The target is a GNAT domain-containing acetyltransferase from Epibacterium ulvae.

Target sequence: MSGSIRGNETFRRAVLSDSGDISRVLIRSIKELCYLDHQGDAAKIADWCANKSPDHVLAWLESGADIWVCEDASTLLGVGGLRREEITLLYLQPTAVGRGVGKTLLSHLESEMLHSGVETAKLNATKTGLPFYLSQGWAQTGGETSCGQQSCLEMQKTLAR

Starting minibinder: MRIELPEGPEEEDEARLLRAWRRIKGLRFRAERRDGRVVIDAWTDEPEGSPAYERLRRRLEYMVEGAFRPLR

This is the structural model for those sequences.
Amino acid sequence: MSGSIRGNETFRRAVLSDSGDISRVLIRSIKELCYLDHQGDAAKIADWCANKSPDHVLAWLESGADIWVCEDASTLLGVGGLRREEITLLYLQPTAVGRGVGKTLLSHLESEMLHSGVETAKLNATKTGLPFYLSQGWAQTGGETSCGQQSCLEMQKTLAR
Amino acid sequence: MRIELPEGPEEEDEARLLRAWRRIKGLRFRAERRDGRVVIDAWTDEPEGSPAYERLRRRLEYMVEGAFRPLR
Repeated sequence: MSGSIRGNETFRRAVLSDSGDISRVLIRSIKELCYLDHQGDAAKIADWCANKSPDHVLAWLESGADIWVCEDASTLLGVGGLRREEITLLYLQPTAVGRGVGKTLLSHLESEMLHSGVETAKLNATKTGLPFYLSQGWAQTGGETSCGQQSCLEMQKTLAR
Repeated sequence: MRIELPEGPEEEDEARLLRAWRRIKGLRFRAERRDGRVVIDAWTDEPEGSPAYERLRRRLEYMVEGAFRPLR
């Protein structure tokens, strides 16, 4: 049973026609929410966003990338990506911050992995995302690694039943 | 054109990618396993170096990204 009644958020797999909207969410989230990672450095922002164009997203979806969106009416609030035991993306529209969208989207992705038989989930967290994942029961398992010009922190979570 | 898939691709991810490529009009390809890697030769009627050829090449490369790499 869905426990959320905040707005009329729904979760669904992305379709090809979402590629432009998904690209915009990724780019806005990086630019506006990830200051801890890029410090407003234009070159770092550009590098991080270089593979987030509509054409990249369209090709990802065409290749079968497992991407989910959270939407309210016709507006995308968040984008999540999976690949086997790994969360590959988790980005929020800036206007969705503080509304529980991130927690709900993450929980949905964890549920999808669990129902696919994943016991231990993984991700590489940005510095911006680290406190959020810690609050959701994820644990850091490695030091810094490279995400383009940014660094990431390896994390894992043992999924419940 | 020749595209080498990332080292150690999962069989399911490879199959999904190749199914997607089979849907692309005008694209022909053959995959071979060489030294533990999958190498794909692809052909199109578009002239090499033309804008259409380059768009297809980028599309195929971006599809590999979607199938095998963390998207971060």

Every structure here, and every gain, loss or tie in binding, is a computed estimate rather than a measurement.

The binder's Y62, in its second helix, rests against D55, H56 and A59 on a target helix. Is Y62R a favourable change for binding?

Result: No, it is predicted to be unfavourable, and the starting design remains the baseline. The variant cannot be placed reliably on the target. Perhaps a long, positively charged side chain fits poorly beside H56.

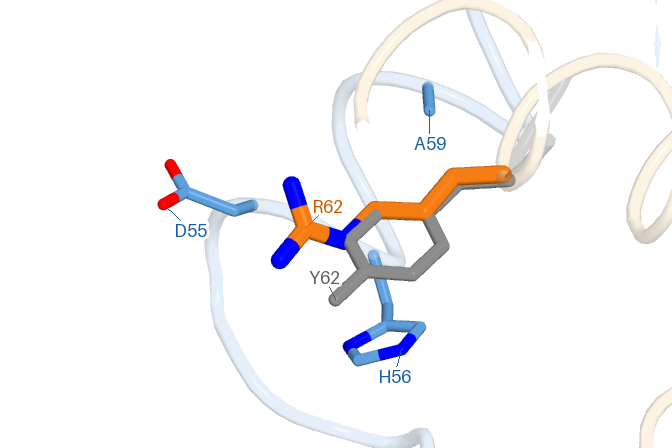
Y62R near target D55, H56 and A59, with the old side chain gray, the new one orange and target residues blue. In every panel, a dashed line is a polar contact in that particular model; some don't hold up in repeat predictions, and the text doesn't count them.

The binder's A20, in the first helix, grazes target E62 and S63. Its M63, in the second, lies against target A59, E62 and S63, with a backbone hydrogen bond to S63. Is A20Y plus M63E an improvement or a regression?

Result: A large predicted regression, with no dependable pose. Tyrosine may crowd the interface, or glutamate may repel target E62, but the paired mutations cannot be judged separately.

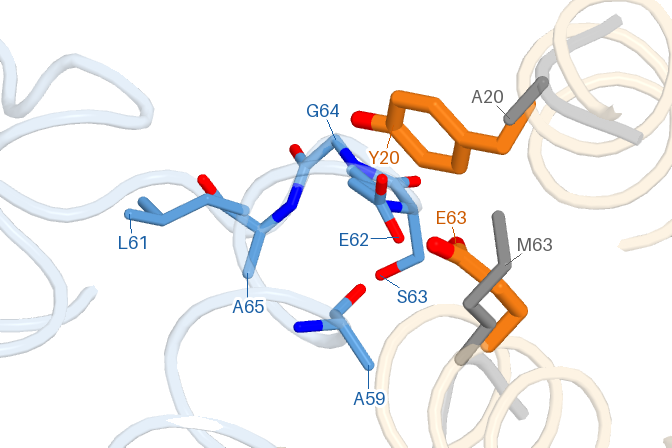
A20Y and M63E laid onto the earlier pose, with target A59 and L61 through A65.

The binder's E65, in the second helix, only brushes target N51, H56 and W60. How would you rate E65R?

Result: Most likely harmful to predicted binding. The model settles on no clear pose. Even this light contact may depend on glutamate's charge or its ability to accept hydrogen bonds.

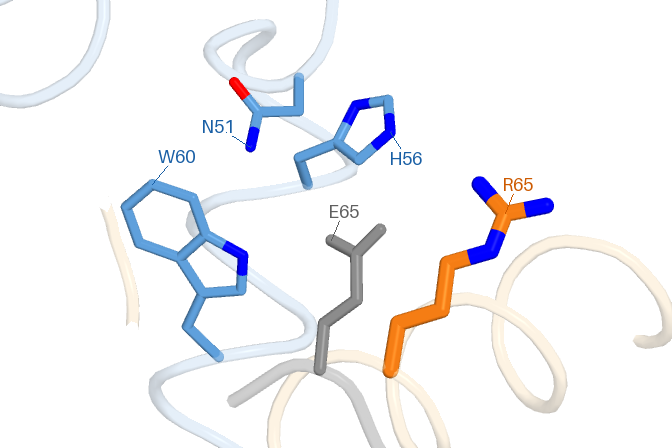
E65R near target N51, H56 and W60.

In the binder's first helix, E12 just reaches target R84. Does the E12I variant retain less affinity than the baseline?

Result: Yes, it is predicted to retain less, and its placement is uncertain. Isoleucine removes a negative charge near an arginine, which could weaken an attraction that needs no close contact.

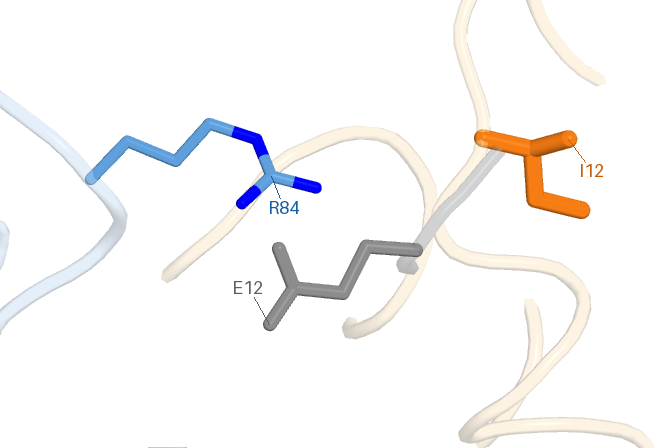
E12I laid onto the earlier pose, near target R84.

The binder's R59, in the second helix, forms a salt bridge with target E62. Could you say whether R59L favours binding?

Result: No, it is predicted to be strongly unfavourable. No trustworthy pose emerges. Leucine cannot pair with a carboxylate, so losing the bridge is the likely cause.

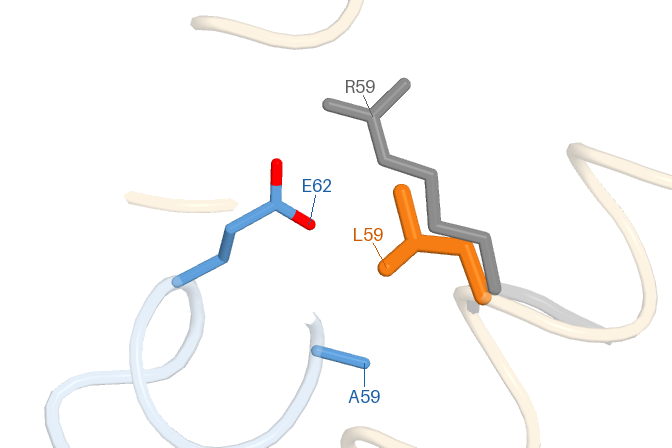
R59L laid onto the earlier pose, near target A59 and E62.

The binder's G66, also in the second helix, lightly touches target W60, S63 and A65. Is G66D a step forward or back?

Result: A large step back in predicted binding, again without a reliable pose. Glycine lets a helix approach a surface closely, and there may be little room here for a charged side chain.

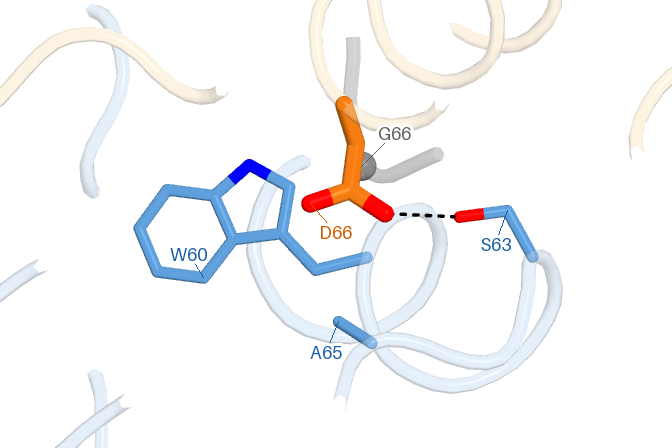
G66D near target W60, S63 and A65.

The binder's E65 still sits at the edge of target N51, H56 and W60. How does E65L rate?

Result: Most likely harmful, by prediction, so the starting design is still the baseline. The pose is again unresolved. Since leucine and arginine both do worse, this site seems to favour something glutamate supplies, plausibly a hydrogen-bond acceptor.

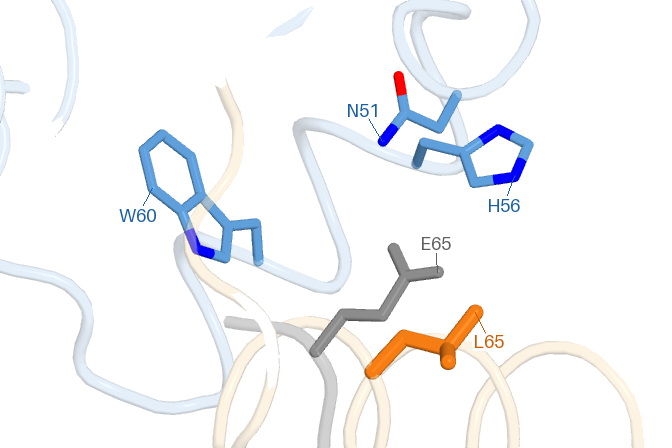
E65L near target N51, H56 and W60.

The binder's loop residue E10 leans on target R84. Its C-terminal R72 packs against target C147 and makes backbone hydrogen bonds with K52, T88 and Y91. Does E10D plus R72M retain less affinity than the baseline?

Result: No, it is predicted to hold more, and it becomes the baseline. D10 adds a salt bridge to target R84. M72 keeps the K52, T88 and C147 contacts but drops Y91, while the binder's R69 and L71 gain backbone hydrogen bonds to target R83 and K52, respectively. Either the new bridge or a better-seated tail could be responsible.

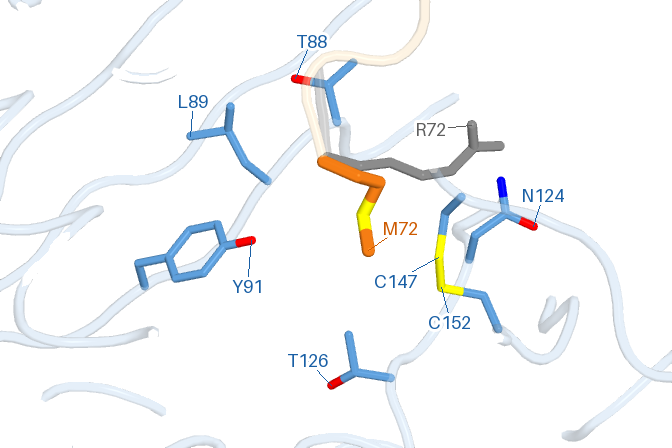
R72M among target T88, L89, Y91, N124, T126, C147 and C152.

The binder's L18, in the first helix, has no lasting contact with the target. Is L18Y a favourable change?

Result: It is predicted to be neutral and is not kept. Y18 also stays clear of the target, which probably explains the tie. Elsewhere, the binder's D13 gains a salt bridge to target R83, while R69 loses its hydrogen bond there.

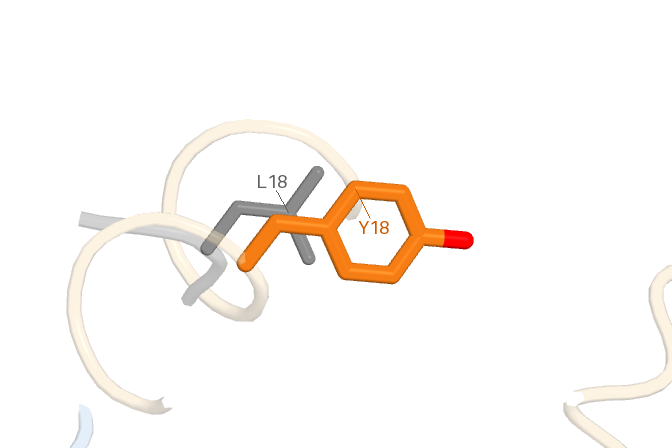
L18Y, with no target residue close enough to be drawn.

The binder's Y62 still covers target D55, H56 and A59. Is Y62D an improvement or a regression?

Result: Neither; it is predicted to perform on par, so tyrosine stays. D62 reaches only H56, but the binder picks up contacts with target R83, T88 and W48 that may compensate. The ring appears dispensable, although arginine fared worse on the earlier baseline.

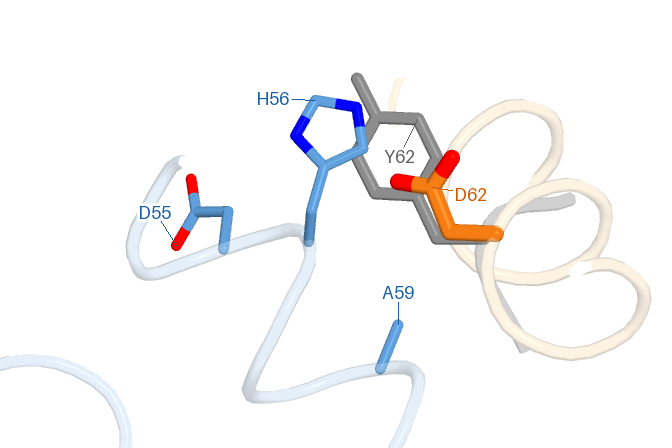
Y62D near target D55, H56 and A59.

The binder's P9 lies in the loop before the first helix and makes no regular contact with the target. How would you rate P9A?

Result: Most likely beneficial to predicted binding, and it joins the baseline. A9 stays off the target too, though the binder's M72 now packs against target C152. Removing proline may relax the loop, but the contacts do not establish a cause.

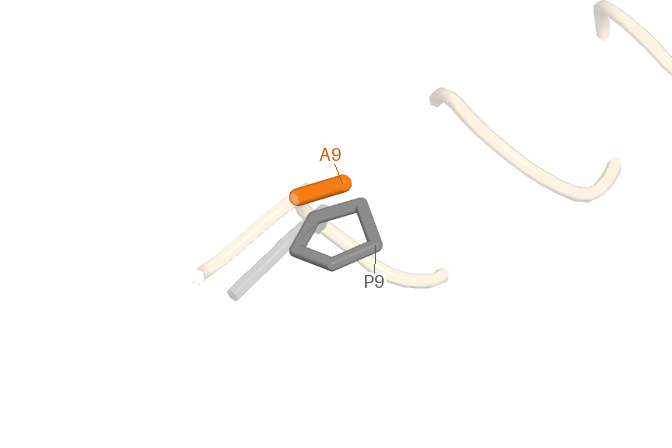
P9A, with no target residue close enough to be drawn.

The binder's M63 spreads across target A59, E62 and S63. Does the M63S variant retain less affinity?

Result: Yes, less is predicted, and methionine stays. The new serine merely skims target A59 and S63. Added contacts with target R83 and R84 do not make up the difference, suggesting that this position needs a long, nonpolar side chain.

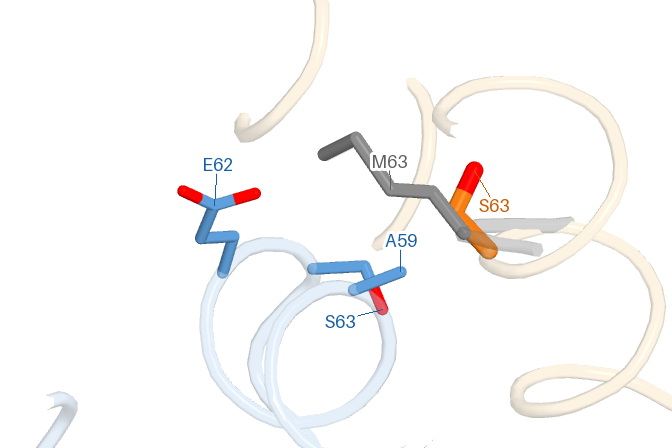
M63S near target A59, E62 and S63.

The binder's D10 packs against target R84 and forms a salt bridge with it. Is D10E, which restores the original residue, favourable?

Result: Yes, it is predicted to be favourable, and this design becomes the baseline. E10 keeps the packing without the bridge, while the binder's E12 and D13 settle against target R84 and R83, respectively. The longer side chain may let its neighbours approach more comfortably. In hindsight, R72M probably supplied the earlier paired gain.

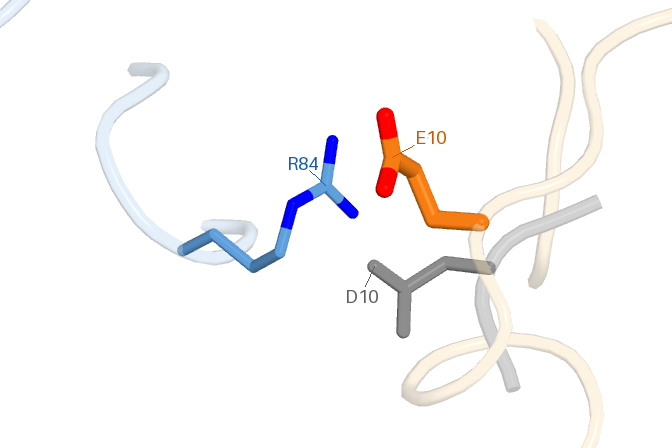
D10E beside target R84.

The binder's A67, late in the second helix, makes only glancing contact with target S63 and R83. Is A67L an improvement or a regression?

Result: A predicted improvement, and it is carried forward. L67 packs against target S63 and makes a backbone hydrogen bond to R83, although the packing just gained by E12 and D13 disappears. Leucine probably fills space that alanine leaves empty.

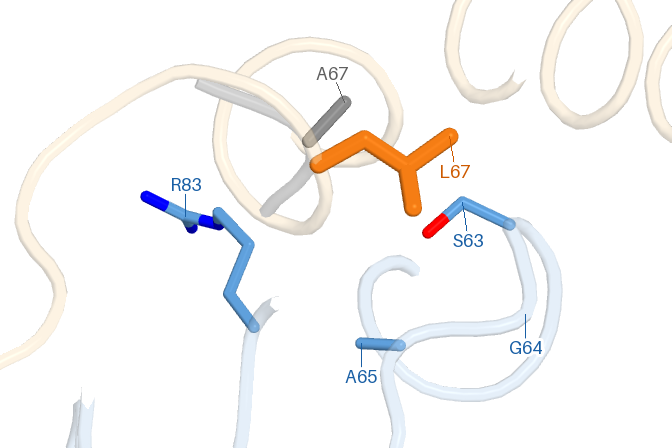
A67L near target S63, G64, A65 and R83.

The binder's L67 now rests on target S63, with its backbone bonded to R83. How does L67Y rate?

Result: Most likely very harmful, by prediction, so leucine stays. Y67 keeps both contacts and adds a hydrogen bond to the backbone of target S63. However, the binder's R16 comes off target G64, Y62 leaves A59, and E65 loses a hydrogen bond to W60. The rigid ring may push the binder out of position.

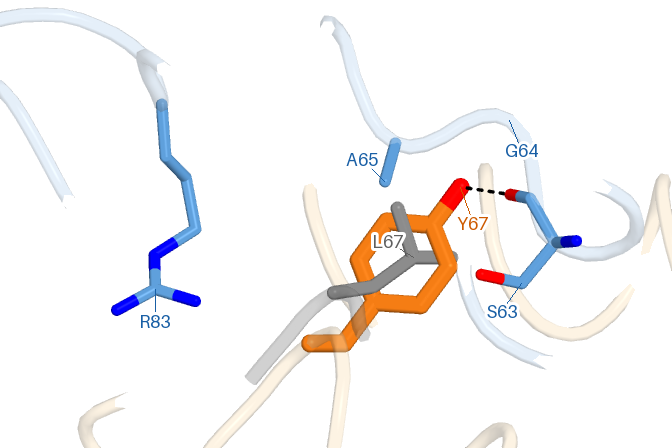
L67Y near target S63, G64, A65 and R83.

In the current baseline, the binder's G66 makes a backbone hydrogen bond to target R83. Does G66D retain less affinity in this setting?

Result: Yes, far less is predicted, and glycine stays. D66 packs against and hydrogen-bonds to target W60, but the R83 bond is gone. The binder's E65 lets go of target N51, Y62 leaves A59, and R16 comes near the like-charged target R83. Making room for aspartate seems to disturb the surrounding interface.

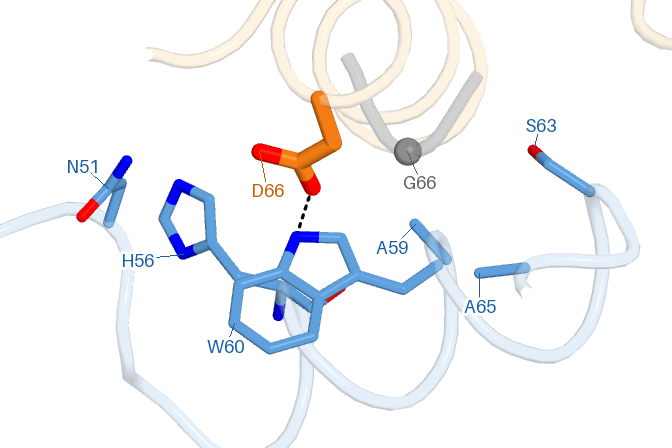
G66D among target N51, H56, A59, W60, S63 and A65.

The binder's L67 remains against target S63, with its backbone hydrogen bond to R83. Would L67H be a favourable change?

Result: No, it is predicted to be strongly unfavourable, and the baseline stands. H67 keeps those contacts and adds hydrogen bonding to the side chain and backbone of target S63. Yet, as with tyrosine, the binder's R16 loses target G64 and E65 loses its bond to W60. A flat, polar ring apparently suits this spot less well than leucine does.

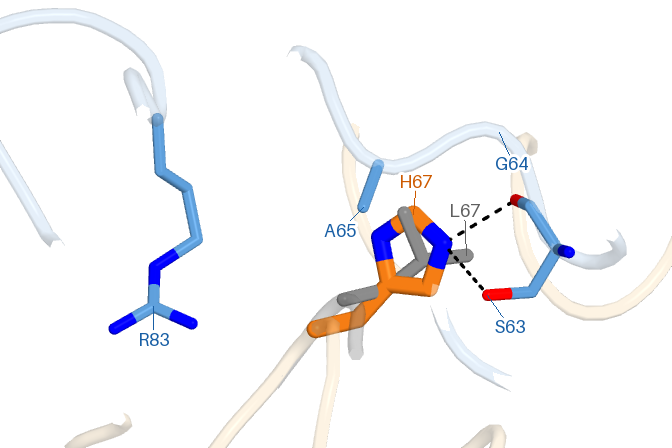
L67H near target S63, G64, A65 and R83.

The best design overall carries P9A, A67L and R72M. It is predicted to bind far better than the starting design, and its interface is modelled with confidence.

Final sequence: MRIELPEGAEEEDEARLLRAWRRIKGLRFRAERRDGRVVIDAWTDEPEGSPAYERLRRRLEYMVEGLFRPLM

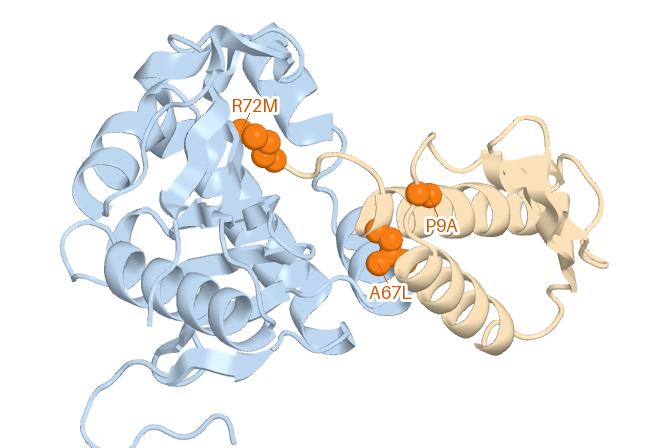
The final complex, with the target pale blue, the binder pale orange and the side chains that differ from the start as orange spheres.

The predictions favour a binder whose second helix lies snugly along the target's D55 to S63 helix. That means arginine at binder position 59 to pair with target E62, methionine at 63 and leucine at 67 to pack around target S63, and glutamate at 65 to hydrogen-bond with target N51 and W60. Glycine at 66 appears to allow a close approach, with the backbone of binder residues 66, 67 and 69 bonding to target R83. Position 62 accepts tyrosine or aspartate.

In the binder's tail, the models place L71 against target W60, T88 and L89, and favour methionine at 72 against N124, C147 and C152, with backbone hydrogen bonds to K52 and T88. Near target R84 they favour the acidic E10 and E12, alongside a salt bridge from D13, and they prefer alanine to proline at binder position 9.

The predictions argue against removing the binder's charges at 12, 59 or 65, putting arginine at 62 or 65, shrinking 63 to serine, and placing aspartate at 66 or a polar ring at 67. At those last two positions, new hydrogen bonds come with losses among neighbouring contacts, so the fit of the whole helix seems to matter more than any bond added.